A tyrosine set among greasy helical side chains is the landmark of this site on CDP-paratose 2-epimerase from Chloroflexota (the sequence may be just one domain). The starting design was a 63-residue minibinder. Every structure and binding outcome here came from a prediction model, not an experiment.

Target: MNIEITRKKNNLYRLHDKTIVNASVDDTFNFFSSADNLNFITPPWLRFNIETPRPITMKKNTIIDYKLKLHMISVRWRSLIELWDPPNSFVDKQLIGPYNHWRHLHKIIRLSDKETVVEDIVDYRIPFGFLGRAINYFYVKKDLVKIFSYRKNQIVSYFNN

Starting binder: DEKKVALLVRFMEDYPESFGIFIAQVMQQGNGGSEEEFLKRFLEYLKENPEFRKDYEEFLAAQ

Computed backbone of the complex, before any changes:
């Protein structure tokens, strides 16, 4: 499945992607519970830097502070783990960051003992009315496709090598 | 102001790197906002950033 981004109402957009990995559902979910693995799947040009002191225990209501470099500007991001339901799913939501709204649902779906689907569903909103649609078209959509393409490649590389 | 919005979209298309820096800064400030608020931020950024202003002036001259 290719990365899809569709527009909903009120400048709300949905990114949808699926990735198949050669691992059990438990191993796949456990991959995402490690901060080091979050670094591994984030593009290096974003200079992803987790500021929350280690160790980080992933569970409902965990807050993670980090910085990203977007278009030469360091951007602060605060995420809330809104749902932590191993081995099936988790949700991170923006509390502080560049979007009006950002909610990322991760679904971990068993195909067999050795194959798992990682499904990414991101709902995001950009402010500024009609200008927000232009900002999505020229910058945000392109950025997200690059970010999630990198993420997909790293996940596949980790599990299939 | 529909004309100003259309002009900004064309500037964004022609000067994507310069405009991208501005976009990242405005979005980082976390102001959920109107197009009018965006236009105010744009004018302030022009006053504060000579190289951005030069790019915008070059864009306008080419129109």
């Amino acid at each position: 499945m290719n990365i899809e981004i569709t527009r909903k109402k009120n400048n709300l957009y949905r990114l949808h992607d699926k990735t198949i990995v050669n691992a059990s559902v438990d191993d796949t979910f456990n991959f995402f519970s490690s901060a080091d693995n979050l670094n591994f799947i984030t593009p290096p040009w974003l200079r992803f830097n987790i500021e929350t002191p280690r160790p980080i225990t992933m569970k409902k209501n965990t807050i993670i502070d980090y910085k990203l470099k977007l278009h030469m500007i360091s951007v602060r991001w605060r995420s809330l783990i809104e749902l932590w339901d191993p081995p099936n799913s988790f949700v991170d939501k923006q509390l502080i960051g560049p979007y009006n709204h950002w909610r990322h649902l991760h679904k971990i779906i068993r195909l067999s003992d050795k194959e798992t689907v990682v499904e990414d569903i991101v709902d995001y909103r950009i402010p500024f009315g009609f200008l927000g649609r232009a900002i999505n078209y020229f910058y945000v959509k392109k950025d997200l496709v690059k970010i999630f393409s990198y993420r997909k490649n790293q996940i596949v590389s980790y599990f299939n090598n | 102001d529909e004309k100003k919005v259309a002009l900004l979209v064309r500037f964004m298309e022609d000067y994507p790197e310069s405009f991208g820096i501005f976009i990242a800064q405005v979005m980082q400030q976390g102001n959920g906002g109107s197009e009018e608020e965006f236009l105010k931020r744009f004018l302030e950024y022009l006053k504060e950033n000579p190289e951005f202003r030069k790019d915008y002036e070059e864009f306008l001259a080419a129109q």

That tyrosine, Tyr139, shared a target helix with Leu131, Ala134, Ile135 and Phe138, flanked by the Phe128 loop and a strand carrying Ile73. Residues numbered 70 and above are the target's, and lower numbers are the binder's. Each trial was compared with the parent sequence, meaning the best design up to then.

## Trial 1: position 31

Scored Asn31Arg. Verdict: predicted neutral. This loop asparagine had no consistent target contact, and arginine only grazed Asn100, apparently too little to matter.

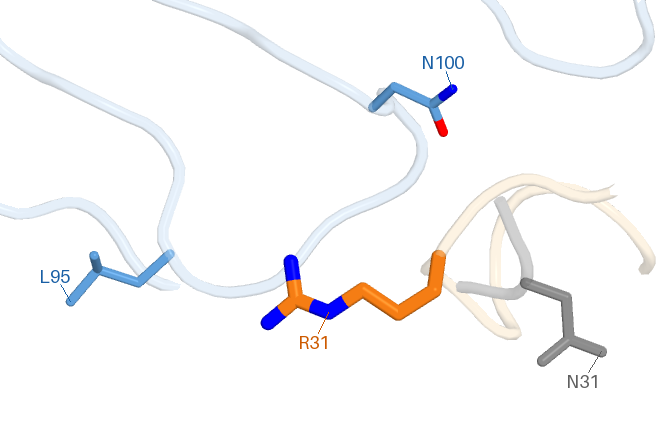
Asn31Arg near target Leu95 and Asn100, with the old side chain gray, the new one orange and target residues blue. Only one of the repeated predictions is pictured each time, with dashes for its possible hydrogen bonds; the text follows the consensus of the predictions, so the two can differ.

## Trial 2: position 9

By the model's reckoning, Val9Ile bound about as well as the parent sequence. The extra carbon in helix 1 kept the contact with target Ala134 and reached Phe130, without a clear payoff.

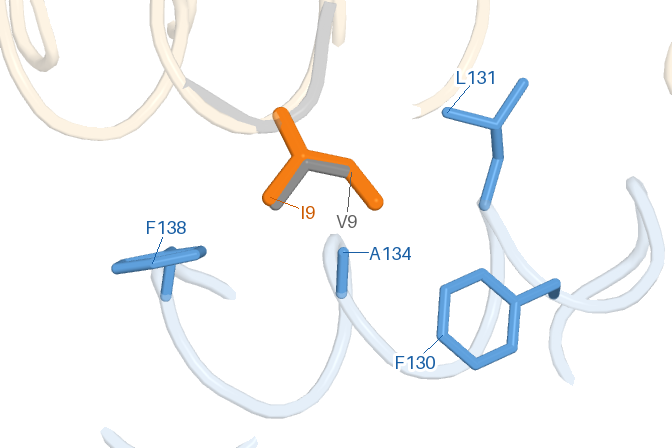
Val9Ile beside target Phe130, Leu131, Ala134 and Phe138.

## Trial 3: positions 20, 27 and 33

Gly20Arg/Met27Phe/Gly33Tyr was a large loss for predicted binding. In helix 2, Arg20 traded a backbone hydrogen bond to target Tyr139 for side-chain contact, a hydrogen bond to His71 and a salt bridge with Asp143. Phe27 kept Pro98 but exchanged Tyr99 for Phe128. In the loop, Tyr33 touched Phe128 but lost glycine's backbone hydrogen bond to it. The lost backbone bonds may have outweighed the additions, though no single change could be blamed.

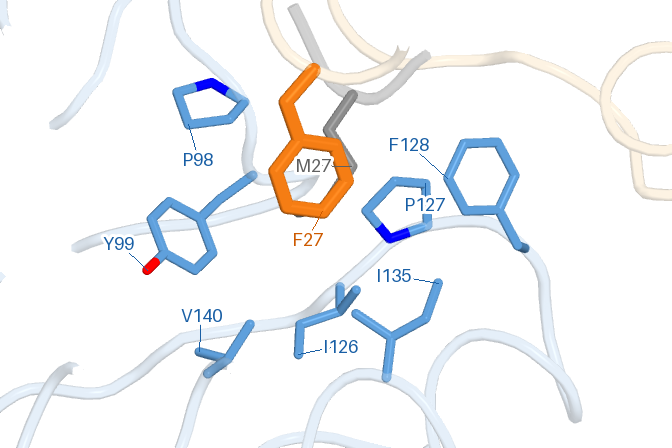
Met27Phe among target residues including Pro98, Tyr99 and Phe128.

## Trial 4: position 9

Val9Gln came out as a predicted loss. Glutamine still met target Ala134, so the contacts alone did not explain it. Since valine and isoleucine both served, a polar amide probably suited this oily patch less well.

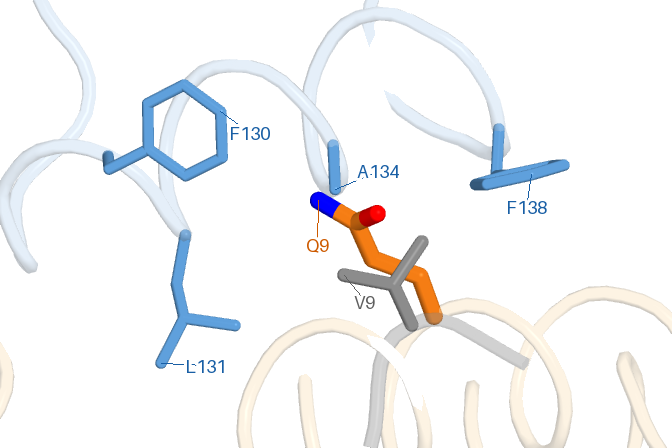
Val9Gln beside target Phe130, Leu131, Ala134 and Phe138.

## Trial 5: position 32

The model rated Gly32Tyr a weaker binder than the parent sequence. The loop glycine had skimmed target Asn100 and Pro127. Tyrosine settled against Asn100, while binder Ile23 lost Tyr139, suggesting that the bulk shifted helix 2.

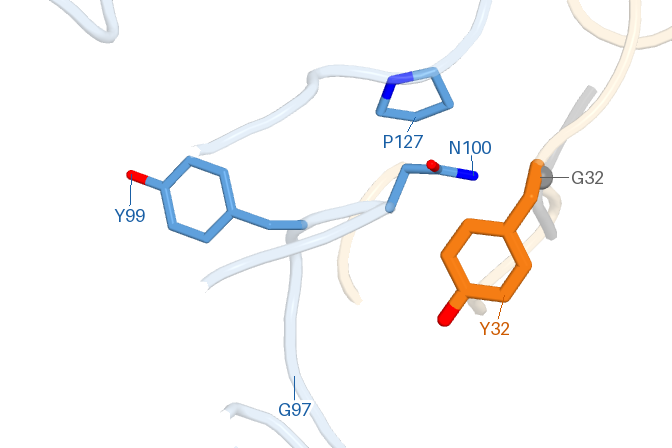
Gly32Tyr near target Tyr99, Asn100 and Pro127.

## Trial 6: positions 20, 24 and 25

Gly20Asp/Ala24Val/Gln25Phe was a heavy loss for computed binding. Gly20 had hydrogen-bonded to target Tyr139, and the other two had rested on Ile73. The variant could not be placed reliably, leaving the cause open, though a charge beside a hydrophobic surface was one plausible problem.

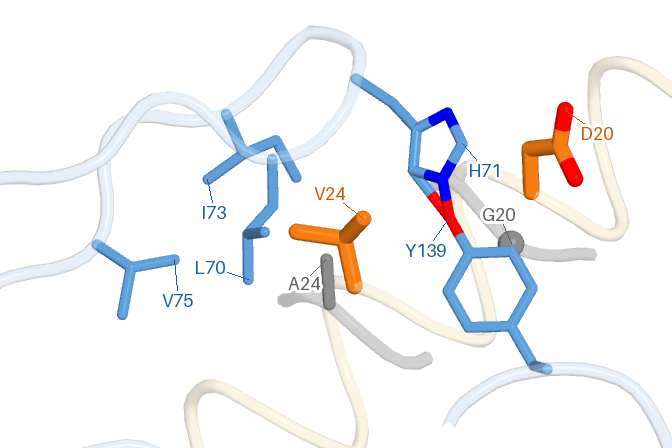
Ala24Val and Gly20Asp near target His71, Ile73 and Tyr139.

## Trial 7: position 26

Scored Val26Thr. Verdict: neutral in the prediction. Threonine has nearly valine's shape and kept this helix 2 contact with target Phe128, so a hydroxyl seemed tolerable here.

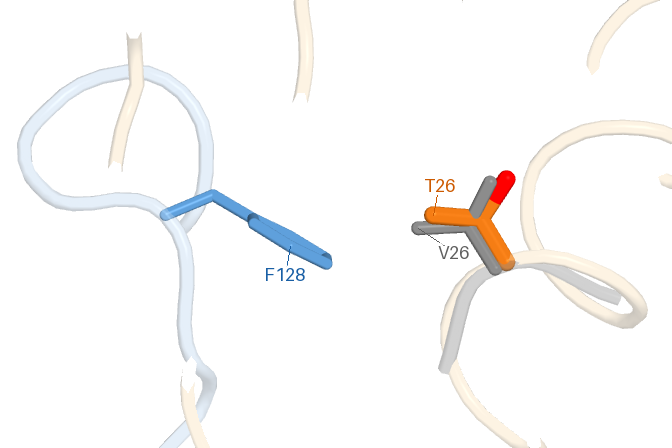
Val26Thr beside target Phe128.

## Trial 8: position 15

Tyr15Ala was modelled to bind about as well as the parent sequence. Either residue in this loop only brushed target Tyr139. Binder Leu8 gained Leu131 and Ile21 gained His71, while Gly20 lost its bond to Tyr139. Neither the ring nor that bond appeared indispensable.

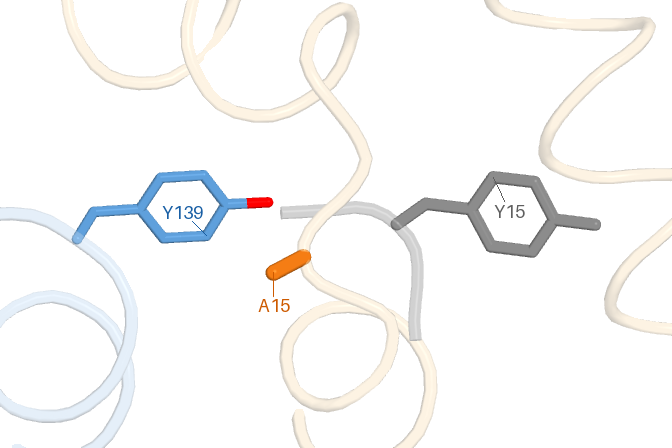
Tyr15Ala near target Tyr139, with the old binder laid onto the new pose.

## Trial 9: position 28

Gln28Ile was neutral for predicted binding. At this helix 2 position, isoleucine kept target Val75 and added Ile73. The hydrophobic match looked sensible but brought no clear benefit.

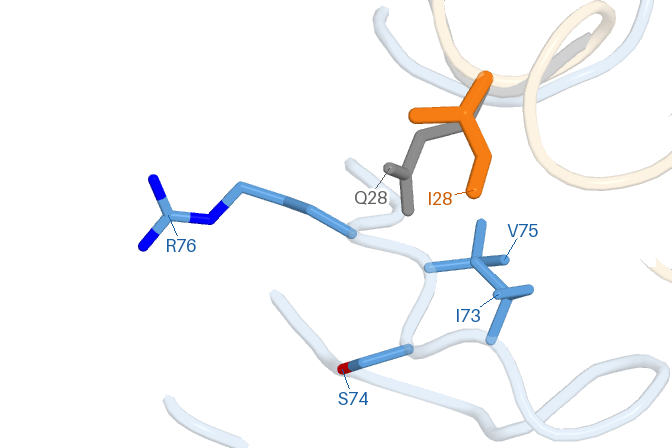
Gln28Ile beside target Ile73, Ser74, Val75 and Arg76.

## Trial 10: positions 12, 13 and 33

For Met12Pro/Glu13Tyr/Gly33His, the predicted verdict was a large loss. Met12 had reached from helix 1 to target Ala134, Ile135, Phe138 and Tyr139, Glu13 had touched Phe138, and Gly33 had bonded to Phe128. No trustworthy arrangement emerged. Proline would remove a well-connected side chain and could kink the helix, but it was not tested alone.

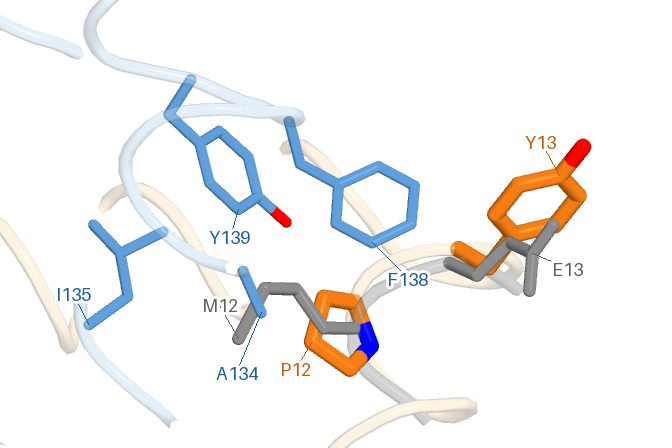
Met12Pro and Glu13Tyr facing target Ala134, Ile135, Phe138 and Tyr139.

## Trial 11: positions 8, 27 and 38

By the model's reckoning, Leu8Tyr/Met27Gln/Phe38Tyr bound far more weakly than the parent sequence. Leu8 in helix 1 had grazed target Leu131, Met27 had met Pro98 and Tyr99, and Phe38 in helix 3 had nestled among Phe128, Leu131 and Ile135. The new binding mode was uncertain. All three changes added polar groups to largely nonpolar surroundings, which may have been costly.

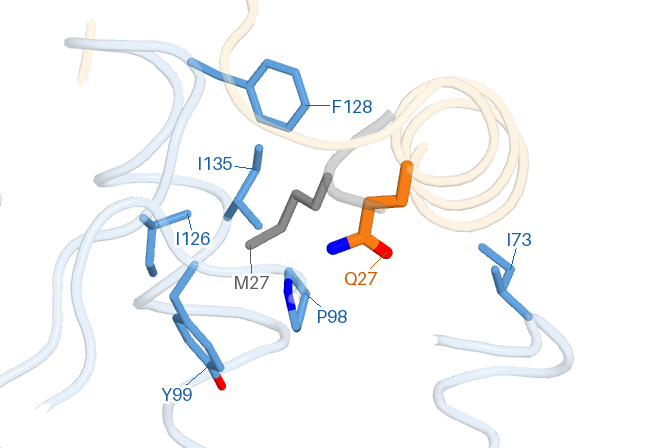
Met27Gln among target residues including Pro98, Tyr99 and Ile126.

## Trial 12: position 19

Phe19Pro left predicted binding about level. Contact with target Tyr139 faded to a graze, while binder Leu8 picked up Leu131. Proline often fits near the start of a helix, which may explain why helix 2 accepted it.

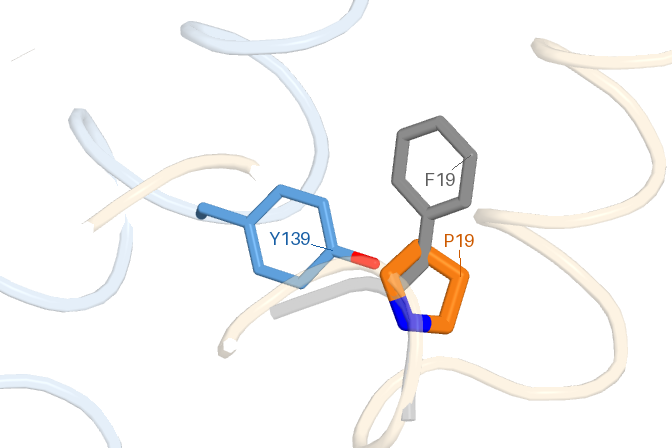
Phe19Pro beside target Tyr139.

## Trial 13: position 23

Scored Ile23Val. Verdict: a predicted gain, making this the new parent sequence. Both side chains touched target Ile135 and Tyr139, so the contacts offered no explanation. One carbon fewer may have let helix 2 sit more comfortably.

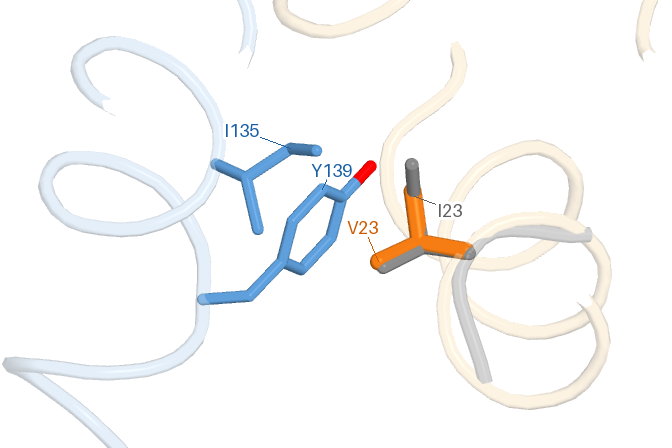
Ile23Val against target Ile135 and Tyr139.

## Trial 14: position 13

The model put Glu13Lys on a par with the parent sequence. Both residues leaned on target Phe138, presumably through their aliphatic stems, and the sign of the charge seemed unimportant.

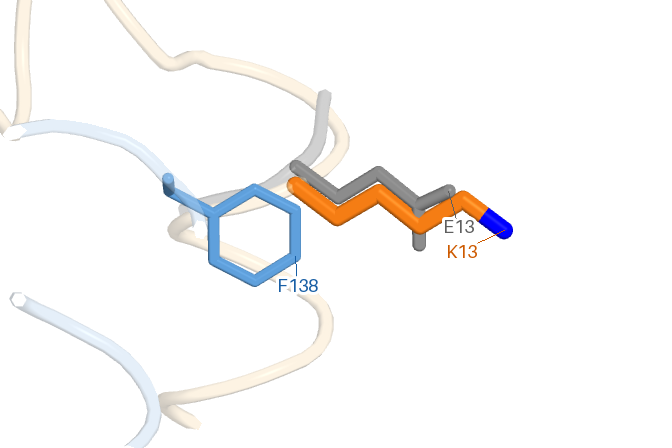
Glu13Lys beside target Phe138.

## Trial 15: positions 19, 33 and 38

Phe19Tyr/Gly33Tyr/Phe38Met was a large loss for expected binding, and the model found no dependable placement. Position 19, beside target Tyr139, had already tolerated proline. Suspicion therefore leaned toward the other two changes, which both altered residues holding Phe128, although neither was isolated.

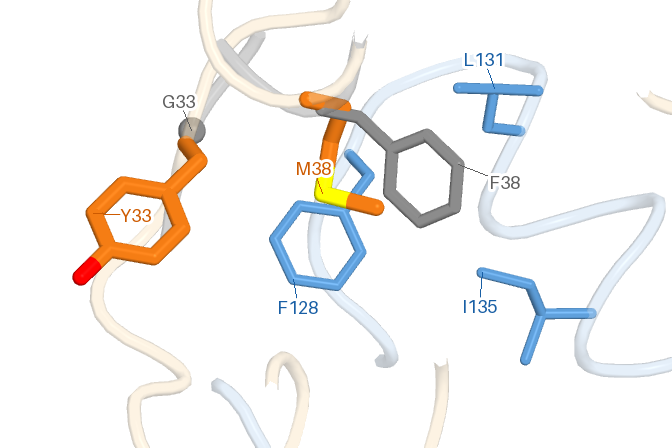
Phe38Met and Gly33Tyr near target Phe128, Leu131 and Ile135.

## Trial 16: positions 21, 24 and 31

Ile21Pro/Ala24Ile/Asn31Arg was scored a predicted gain, and all three changes joined Val23 in the parent sequence. Pro21 kept target Ile73, and Arg31 made no lasting contact. Ala24 had reached only Ile73, whereas Ile24 also met Leu70 and His71. Binder Met27 gained Val140 and Gln28 gained Pro98, while Glu35 lost its packing against Phe130. Fuller hydrophobic coverage of the strand was a plausible reason, but the credit belonged to the combination.

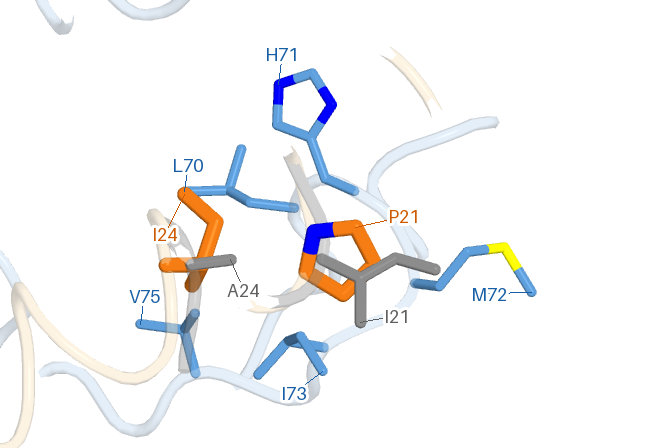
Ala24Ile and Ile21Pro beside target Leu70, His71 and Ile73.

## Trial 17: position 33

Gly33Asn matched the parent sequence in modelled binding. Asparagine kept the backbone hydrogen bond to target Phe128 and added contact with Pro127. It can adopt some of glycine's unusual backbone angles, which may have preserved the loop.

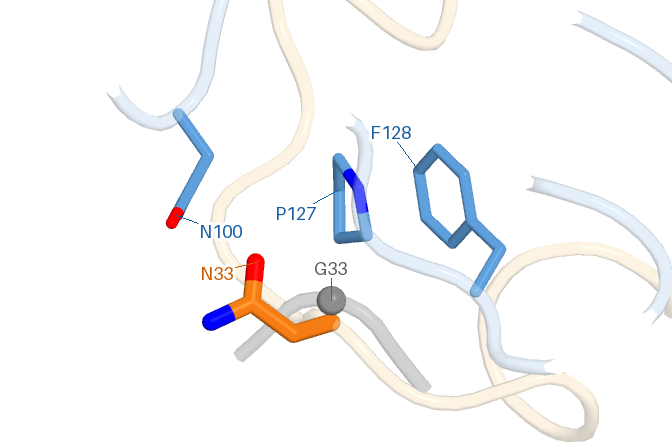
Gly33Asn near target Asn100, Pro127 and Phe128.

## Trial 18: positions 13, 15 and 38

Glu13Arg/Tyr15Phe/Phe38Tyr was a steep loss for predicted binding. All three kept their target partners: Phe138, a faint touch on Tyr139, and the Phe128, Leu131 and Ile135 cluster, respectively. Positions 13 and 15 had accepted other changes, so burying the Tyr38 hydroxyl was the likeliest cost, though unproven.

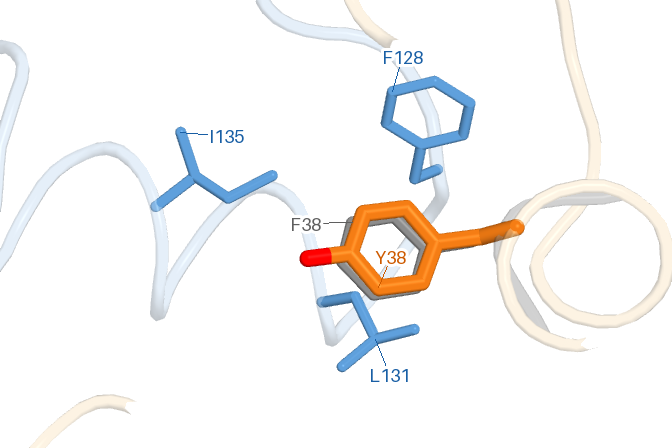
Phe38Tyr among target Phe128, Leu131 and Ile135.

## Trial 19: positions 5, 23 and 35

Scored Val5Ile/Val23Phe/Glu35Met. Verdict: a predicted loss. Ile5 in helix 1 kept target Phe130 but lost Leu131, while Phe23 added His71. In helix 3, Met35 kept only Leu131, giving up Phe128, Gly129 and glutamate's hydrogen bond to the Phe130 backbone. Binder Pro16 and Phe19 gained packing against Tyr139, but Met27, Gln28 and Phe38 each lost a partner. Crowding at 23 or the missing bond could have been responsible.

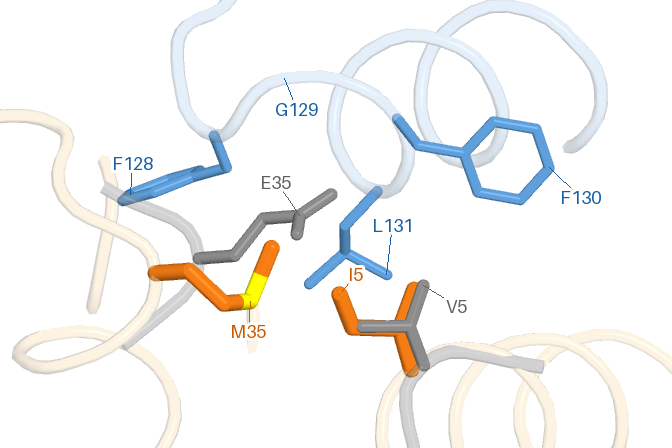
Glu35Met and Val5Ile near target Phe128, Gly129, Phe130 and Leu131.

## What the target wants

The best design carried Ile21Pro/Ile23Val/Ala24Ile/Asn31Arg. It was predicted to bind far better than the start, with a confidently modelled interface.

Final binder: DEKKVALLVRFMEDYPESFGPFVIQVMQQGRGGSEEEFLKRFLEYLKENPEFRKDYEEFLAAQ

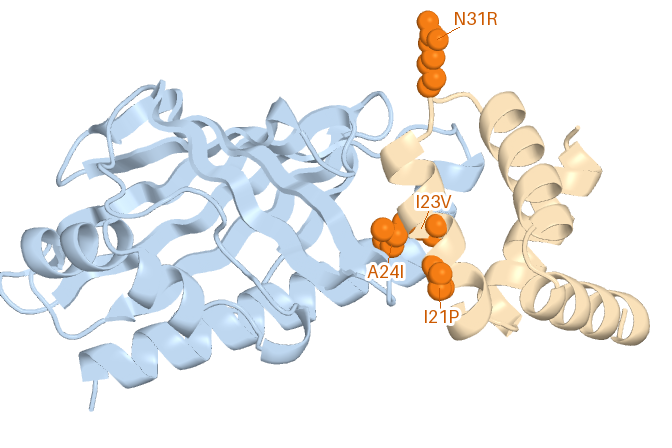
The final complex, with the target pale blue, the binder pale orange and side chains that differ from the start as orange spheres.

The predictions favored closely fitted hydrophobic side chains. Against the target helix, that meant valine at 5, valine or isoleucine at 9, methionine at 12 and valine at 23, the only change to help on its own. The best design also had Pro21 and Ile24 on the Ile73 strand, Met27 against Pro98 and Tyr99, and Phe38 among Phe128, Leu131 and Ile135.

Its hydrogen bonds ran from the backbones of Pro16 and Gly20 to Tyr139, from position 33 (glycine or asparagine) to Phe128, and from Glu35 to the Phe130 backbone. Positions 13, 15, 19, 26, 28 and 31 each tolerated a substitution.

The predictions argued against glutamine at 9 and tyrosine at 32. With less certainty, since these changes came only in groups, they also disfavored replacing Met12, Gly20, Met27, Glu35 or Phe38, and putting rings at 23 or 33.